Engineer: How does a small helical binder grip a site where exposed aromatic rings lie among loops and strand edges? The rings offer greasy surface, while the backbone beside them needs hydrogen-bond partners to replace any water it loses. Our target is a PAS domain-containing protein from Parvularculaceae.

The target sequence is: MKSDVLDNPGKAAERRITERRLTERVKNKWARIARGRLPSLREVEELNLGPDRPFCFAIDLRLSDIFPYFVYMGEEISRFSSAYPLGDPRREKTLLDAAMTKMDQAALNREPVEYSDIKKLDDGRRVAFRSILLPVSENGQDVSHIFGAAKGRML

The starting minibinder is: QKIYISEEDQEKISKLIKEDPEKAVKEMRKILGKSVSDRDLATELFKLVPSYELLQELQKALDKYIKSQ

Predicted complex (target, then binder):
């Protein structure tokens, strides 16, 4: 389904750029400290993410190999998870579901994984969503954490 | 694989998550049955969590439950 933004194409492009810019900023900052290796969690936590930090989260893969065990969740991510409200759970995916699905890819390939989708809420509203998952290692070899960022916008 | 949980059960579990997350995990297991994986059990529980603070406690309870199996 395509929104009727043909009458205001600049506003639609502005929204997409904002979402892409957040995930690109976080990915680029991770890449600068990675420099061909996997950064540690401390190195990633010390990044100056400024206004992007509330949209970030961290999952510790060593605490569970069954579910995404969040060890940090920014304020906006908490709000984003709540924006996928209780409804028919058979049909909706949450950020936690997406993280669980894409984490294996980031860990196995030892590289960033981008994801985007449009979700329909129970009340008929639609959310455009973009995320990035970034591998982190405490020993330079094994991926121990996934550091991520995500942003959604109502359409 | 879609899992169906009634609105009544969703409300019951949501309340338990706030009151007693260890009991919430056990009650959700009863609702879903033994054939549902621990991964799917976790997913369905996490859909019902309204805040990160409650998620933190539920994660501890769920991890404890899984390791006790």
């Amino acid at each position: 389904m395509k929104s009727d933004v043909l009458d205001n194409p600049g506003k639609a492009a502005e929204r997409r750029i904002t979402e892409r810019r957040l995930t690109e900023r976080v990915k680029n900052k991770w890449a600068r400290i990675a420099r061909g290796r996997l950064p540690s969690l401390r190195e990633v936590e010390e990044l100056n993410l400024g206004p992007d930090r509330p949209f970030c989260f961290a999952i510790d893969l060593r605490l569970s190999d069954i579910f995404p065990y969040f060890v940090y969740m920014g304020e906006e991510i908490s709000r984003f998870s709540s924006a996928y409200p209780l409804g028919d759970p058979r049909r909706e995916k949450t950020l936690l579901d997406a993280a669980m699905t894409k984490m294996d890819q980031a860990a196995l390939n030892r590289e960033p994984v981008e994801y985007s989708d449009i979700k329909k809420l129970d009340d008929g509203r639609r959310v455009a969503f973009r995320s990035i998952l970034l591998p982190v290692s405490e020993n330079g070899q094994d991926v121990s954490h996934i550091f991520g960022a995500a942003k959604g916008r109502m359409l | 694989q879609k899992i169906y949980i009634s609105e009544e059960d969703q409300e019951k579990i949501s309340k338990l998550i706030k009151e007693d997350p260890e009991k919430a995990v056990k009650e959700m297991r009863k609702i879903l049955g033994k054939s549902v994986s621990d991964r799917d059990l976790a997913t369905e529980l996490f859909k019902l969590v309204p805040s990160y603070e409650l998620l933190q406690e539920l994660q501890k309870a769920l991890d404890k439950y899984i390791k006790s199996q």

Analyst: Every structure and effect on binding here is computed, not measured. In the starting model, binder A42, F46, Q59, L62, D63 and I66 surround target F67, with F46 also reaching target L96. Binder Y52, L55 and Q59 cover target F70. Binder Y52 hydrogen-bonds to the backbone of target F70 and Y72, Q59 to that of F70, and R39 to that of M100. Each trial makes substitutions in the reference, the best binder so far.

Engineer: Can the V49->P variant out-bind the starting design?

Analyst: No, it is predicted to fall far short. Neither residue steadily contacts the target from this loop. Binder R39 gains target I66, while binder F46 loses target L96. Proline restricts the backbone and may reposition the neighbouring helices, though the contacts hardly explain so large a loss.

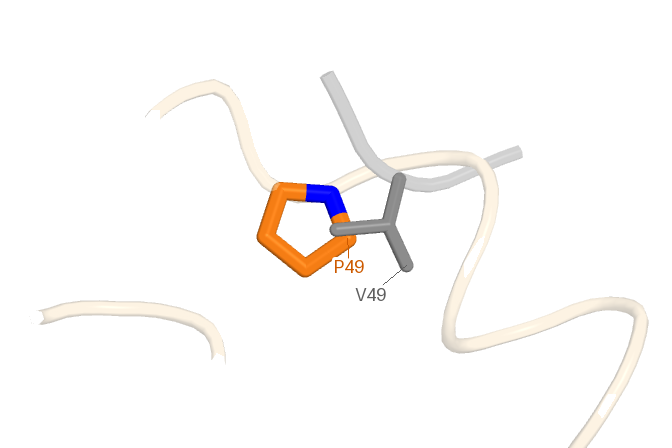
V49->P, with no target residue near enough to draw; close-ups show old side chains gray, new ones orange and target residues blue. Here and below, any dashes link polar atoms that lie close in one sampled model; some don't hold up in repeat predictions, and the text doesn't count them.

Engineer: Say we engineered Q10->L/A42->L/E44->S/Q59->L into the binder. Gain, loss, or no real change?

Analyst: A large predicted loss, with no reliable placement on the target. Leucine cannot make Q59's side-chain hydrogen bond, and at 42 it may crowd target F67. Binder Q10 and E44 had no lasting contacts. No single substitution can be blamed.

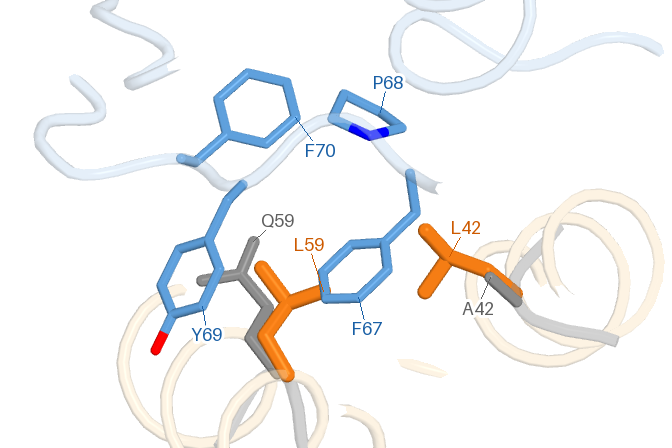
Q59->L and A42->L overlaid on the reference pose, beside target F67, P68, Y69 and F70.

Engineer: Does D38->R/R39->K/L48->D/Q59->K reduce binding?

Analyst: Yes, sharply in the prediction, and the binding mode becomes uncertain. Binder R39 and Q59 both bonded to target backbone, and lysine may reproduce neither geometry. The charge changes at 38 and 48 are further suspects.

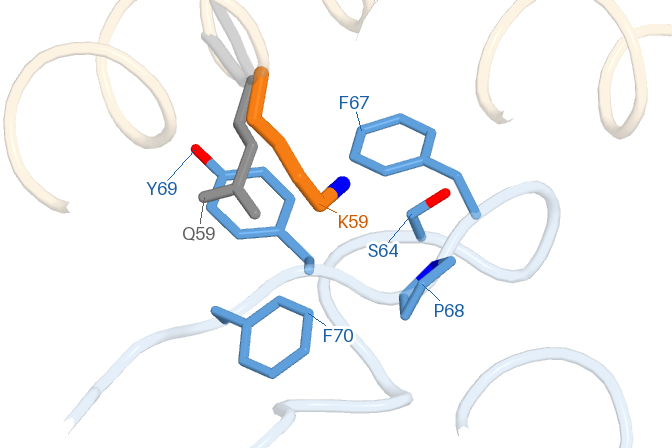
Q59->K overlaid on the reference pose, near target F67, Y69 and F70.

Engineer: Can Y52->H beat the reference?

Analyst: No, its modelled binding is far weaker. Tyrosine, in helix 4, lay against target F70, Y72 and M73. Histidine keeps only M73 and loses the backbone hydrogen bonds, plausibly because it is shorter. The binder shifts, bringing its K47 onto target Y84 and its L55 onto M73, without making up the loss.

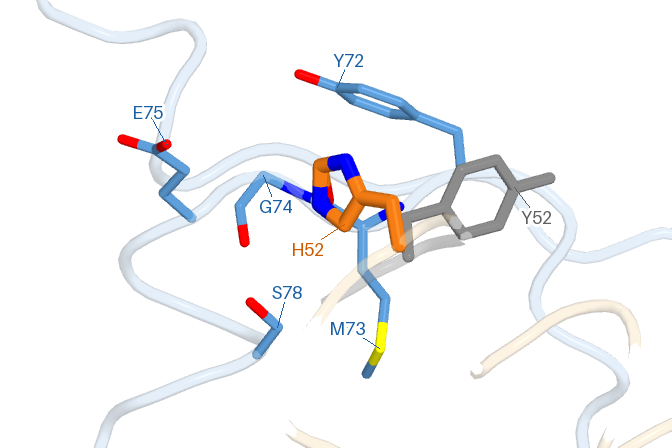
Y52->H, with the old binder overlaid on the new pose, near target Y72, M73 and S78.

Engineer: What would D38->A bring: gain, loss, or no real change?

Analyst: A large computed loss. Either residue only grazes target I66, yet binder Y52 loses its backbone bonds and F46 loses target L96. The effect looks indirect; perhaps aspartate stabilizes this end of helix 3.

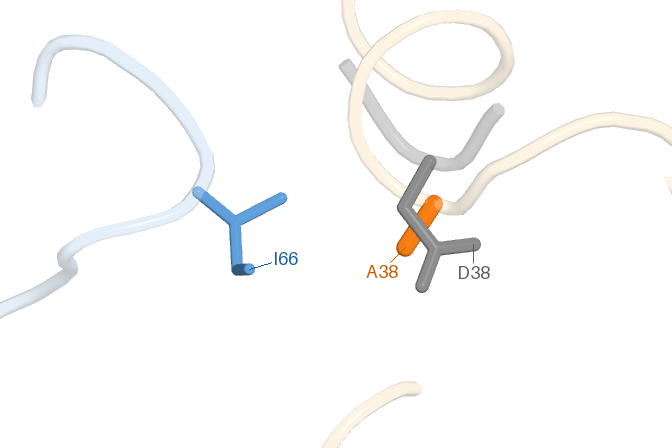
D38->A beside target I66.

Engineer: Does M28->L/R39->K/P50->Q/Q56->F weaken binding?

Analyst: Yes, it is predicted to weaken it greatly, leaving no trustworthy pose. Binder R39 held target M100, loop residue P50 brushed target S82, and M28 and Q56 had no stable contacts. Losing arginine or loosening the loop could matter, but the effects are inseparable.

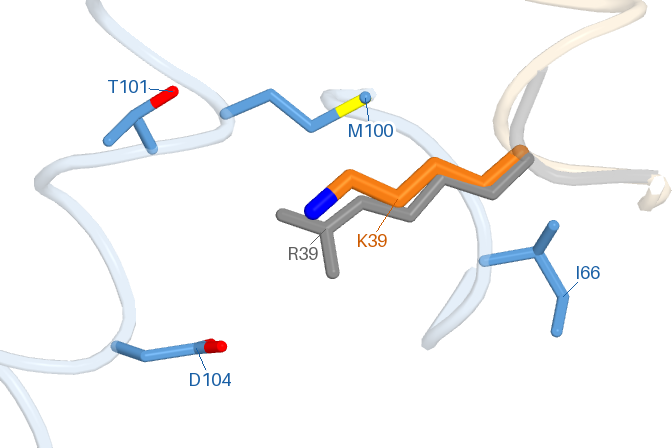
R39->K overlaid on the reference pose, near target I66, M100 and D104.

Engineer: Can K2->L/A42->L/F46->K/I66->T out-bind the reference?

Analyst: No, it falls far short in the model, which cannot place it with confidence. Binder A42, F46 and I66 all touched target F67. Adding bulk, charge and polarity around that ring probably spoils its nonpolar enclosure.

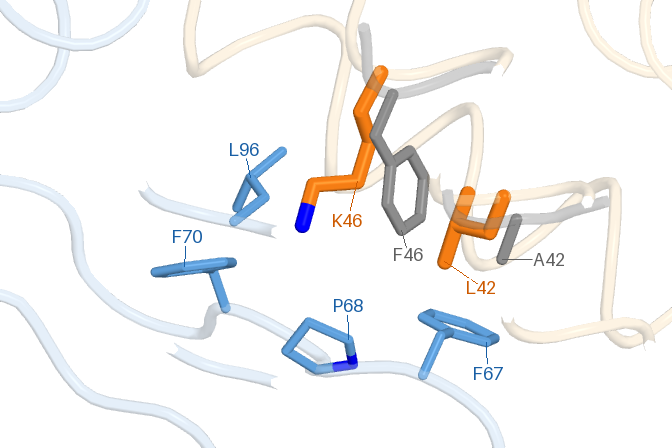
F46->K and A42->L overlaid on the reference pose, near target F67, F70 and L96.

Engineer: Say we make R39->K alone. Gain, loss, or neither?

Analyst: A large predicted loss. Lysine gives up the packing and hydrogen bond at target M100 and merely skims target I66. The pose moves, costing binder F46 its contact with target L96 and binder Y52 its bond to target F70. Charge is preserved, so arginine's reach and broad bonding group probably matter here.

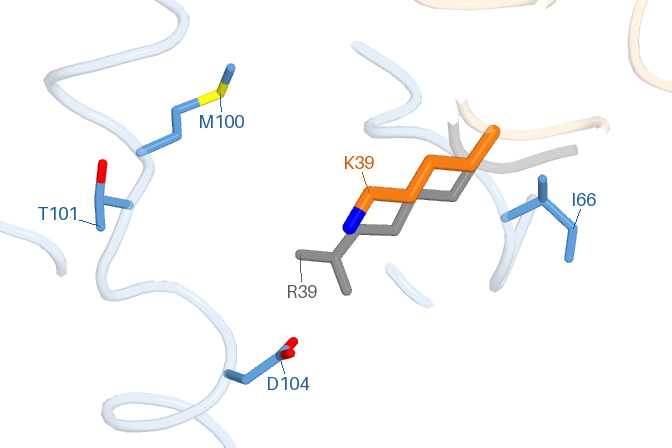
R39->K near target I66, M100, T101 and D104.

Engineer: Does T43->Y/F46->E/K47->L/I66->V reduce binding?

Analyst: Yes, heavily by prediction, and no dependable pose emerges. Glutamate puts a charge where binder F46 met target F67 and L96, while leucine removes a positive charge near target E92 and D97. Either could hurt, as could the size changes at 43 and 66.

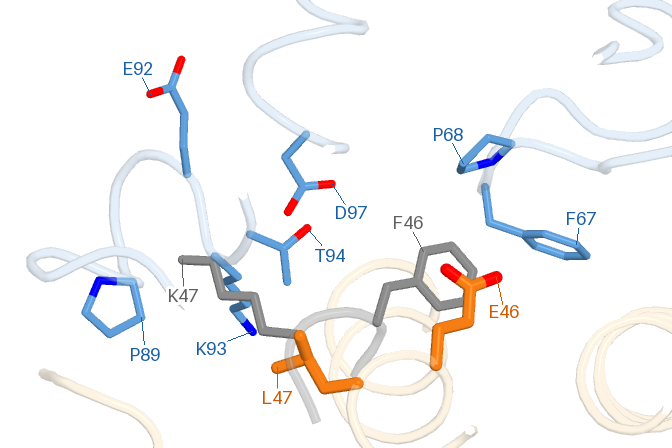
K47->L and F46->E near target F67, E92, T94 and D97.

Engineer: Can K67->L outdo the reference?

Analyst: No, it is expected to bind far worse, with its placement unresolved. Binder K67, near the end of helix 4, made only glancing contact with target L63, so the contacts do not explain this.

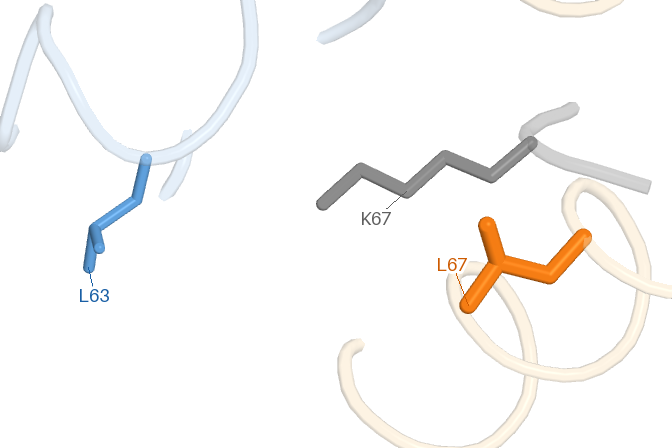
K67->L beside target L63.

Engineer: Suppose we introduce R39->Y/K47->N/L48->W/L62->W. Gain, loss, or no change?

Analyst: A large modelled loss, without a credible docking position. The arginine that held target M100 is gone, and tryptophan may be too bulky where binder L62 met target F67. Those explanations remain untested individually.

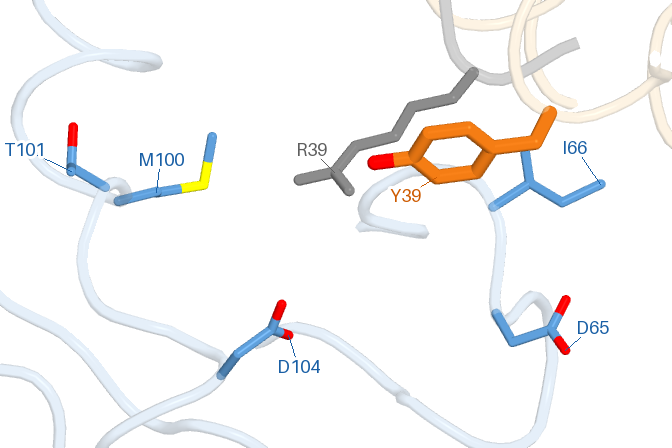
R39->Y near target I66, M100 and D104.

Engineer: Does L48->S reduce binding?

Analyst: Yes, predicted binding plainly drops. Neither residue holds the target, but binder F46 loses target L96 and binder Y52 loses its bond to target F70. Leucine may support helix 3 through packing within the binder.

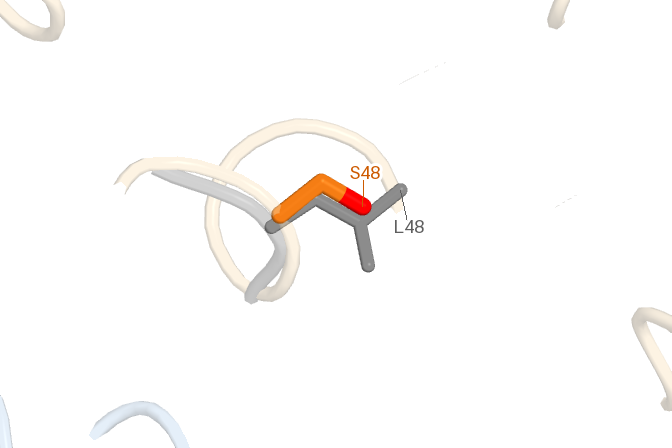
L48->S, with the old binder overlaid on the new pose and no target residue near enough to draw.

Engineer: Can K2->R/D38->N/E44->A/Y52->W out-bind the reference?

Analyst: No, it is predicted to fall short. Tryptophan covers target F70, V71, Y72 and M73 but lacks tyrosine's backbone bonds. The pose shifts and binder F46 leaves target L96, while the other new residues touch the target lightly or not at all. Broader coverage apparently does not suffice in this combination.

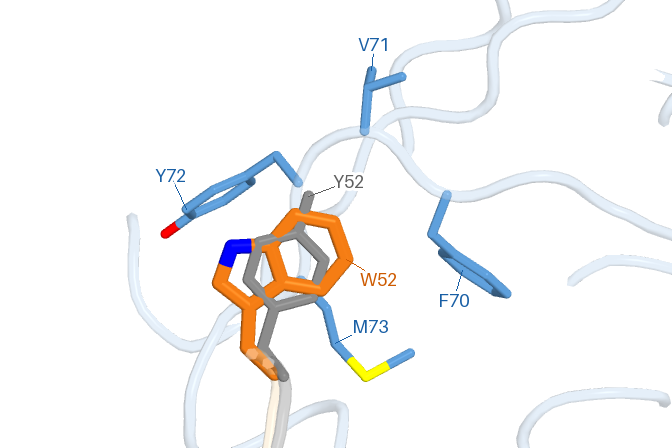
Y52->W, with the old binder overlaid on the new pose, against target F70, V71, Y72 and M73.

Engineer: And Q10->M/D38->F/L48->M/Y52->L: gain, loss, or no real change?

Analyst: A large computed loss, with no convincing pose. Leucine's side chain cannot replace Y52's hydrogen bonds. However, binder positions 38 and 48 also change, and each was sensitive on its own.

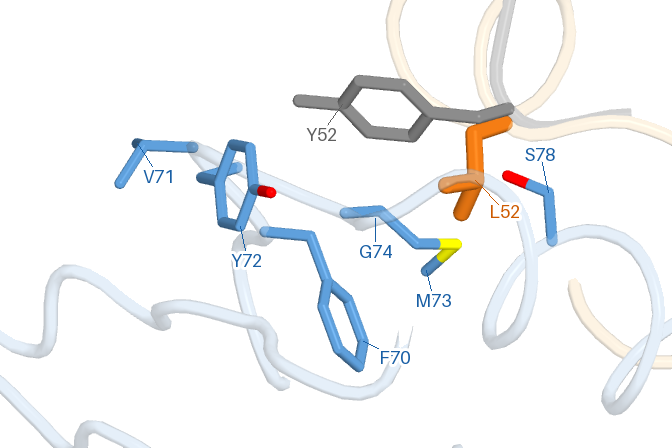
Y52->L overlaid on the reference pose, near target F70, Y72 and M73.

Engineer: Does Y52->Q/L54->D/L55->F/Q56->F reduce binding?

Analyst: No, it increases predicted binding and becomes the reference. Binder Q52 hydrogen-bonds to the backbone of target M73 and rests against S78. Binder F55 extends leucine's contact with target F70 to M73 and L96. Binder F56 covers target F70, Y72 and M73, where glutamine had no steady hold, while D54 has no lasting contact.

In the shifted pose, binder R39 meets target F67, T43 meets K93 and K47 meets T94, though binder F46 loses L96. Tyrosine's job seems to be divided, with glutamine bonding and the new rings packing, but this trial credits only the set.

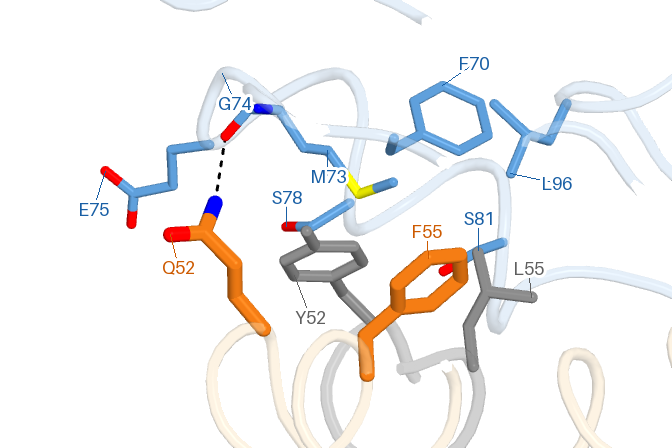
Y52->Q and L55->F near target F70, M73, S78 and L96.

Engineer: Can R39->K/A42->G/K47->N/K60->Q beat this new reference?

Analyst: No, the prediction puts it far behind. Binder positions 39 and 42 lose target F67, and asparagine scarcely reaches target K93 and T94, against which K47 lay. Position 60 brushes target Y69 either way. Shorter side chains probably loosen the grip of helix 3, and glycine may destabilize it.

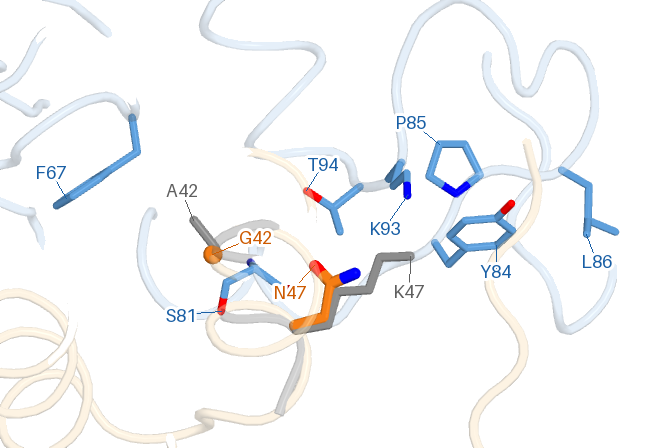
K47->N and A42->G near target F67, K93 and T94.

Engineer: Say we put V49->P into the current reference. Gain, loss, or no real change?

Analyst: A predicted gain, so it is carried forward. Valine lightly touched target S82, and proline makes no steady contact. Binder Q52 gains packing on target M73, while R39 leaves target F67. Since this substitution hurt the starting design, the constrained loop may suit only the remodelled helix 4.

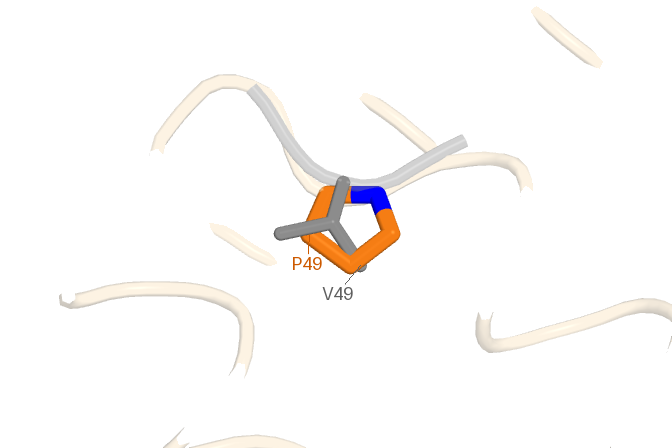
V49->P, with no target residue near enough to draw.

Engineer: Does F56->Q reduce binding?

Analyst: Yes, greatly in the model. Restoring glutamine removes the packing on target F70, Y72 and M73. Binder F55 also loses target L96, and binder K47 loses target T94. This isolates F56 as important in this design, probably because its ring covers the nonpolar patch and steadies the pose.

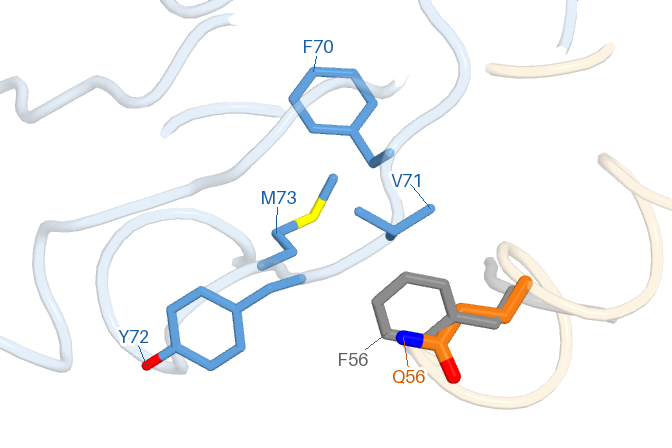
F56->Q beside target F70, V71, Y72 and M73.

Engineer: Which design comes out best, then?

Analyst: The one carrying V49->P/Y52->Q/L54->D/L55->F/Q56->F. It is predicted to bind far better than the start, with a confidently modelled interface.

Its sequence is: QKIYISEEDQEKISKLIKEDPEKAVKEMRKILGKSVSDRDLATELFKLPPSQEDFFELQKALDKYIKSQ

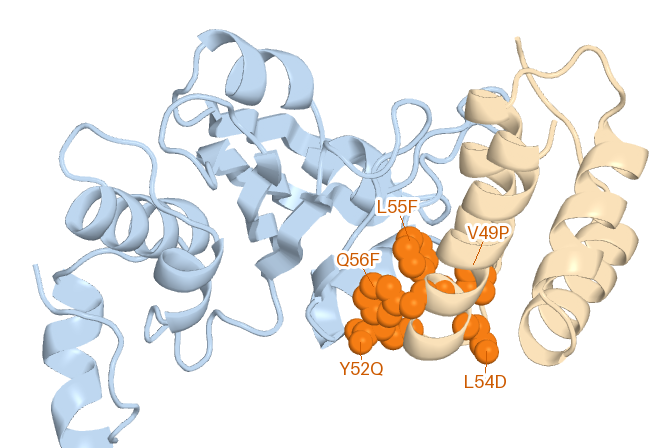
The final complex, with the target pale blue, the binder pale orange and side chains that differ from the start as orange spheres.

Engineer: What does this target want from a binder?

Analyst: The predictions favor a largely nonpolar enclosure for target F67, formed by small A42, aromatic F46 and aliphatic L62 and I66, with D63 alongside. They favor aromatic rings at binder 55 and 56 over target F70 and M73, reaching L96 and Y72 respectively, with the clearest evidence for F56. Polar groups belong where they can meet backbone: in the final model, binder Q52 bonds to target M73, Q59 to F70 and K47 to E92. Proline at 49 is favored only with the remodelled helix 4.

The predictions argue against lysine at 39, a polar glutamine at 56, and removing the hydrogen bonding at 52 without a replacement. Combinations that crowd target F67, strip its packing or put charge at binder 46 also fare badly. Binder D38, L48 and K67 call for care too, since changing each weakened the starting design's predicted binding despite little or no contact with the target.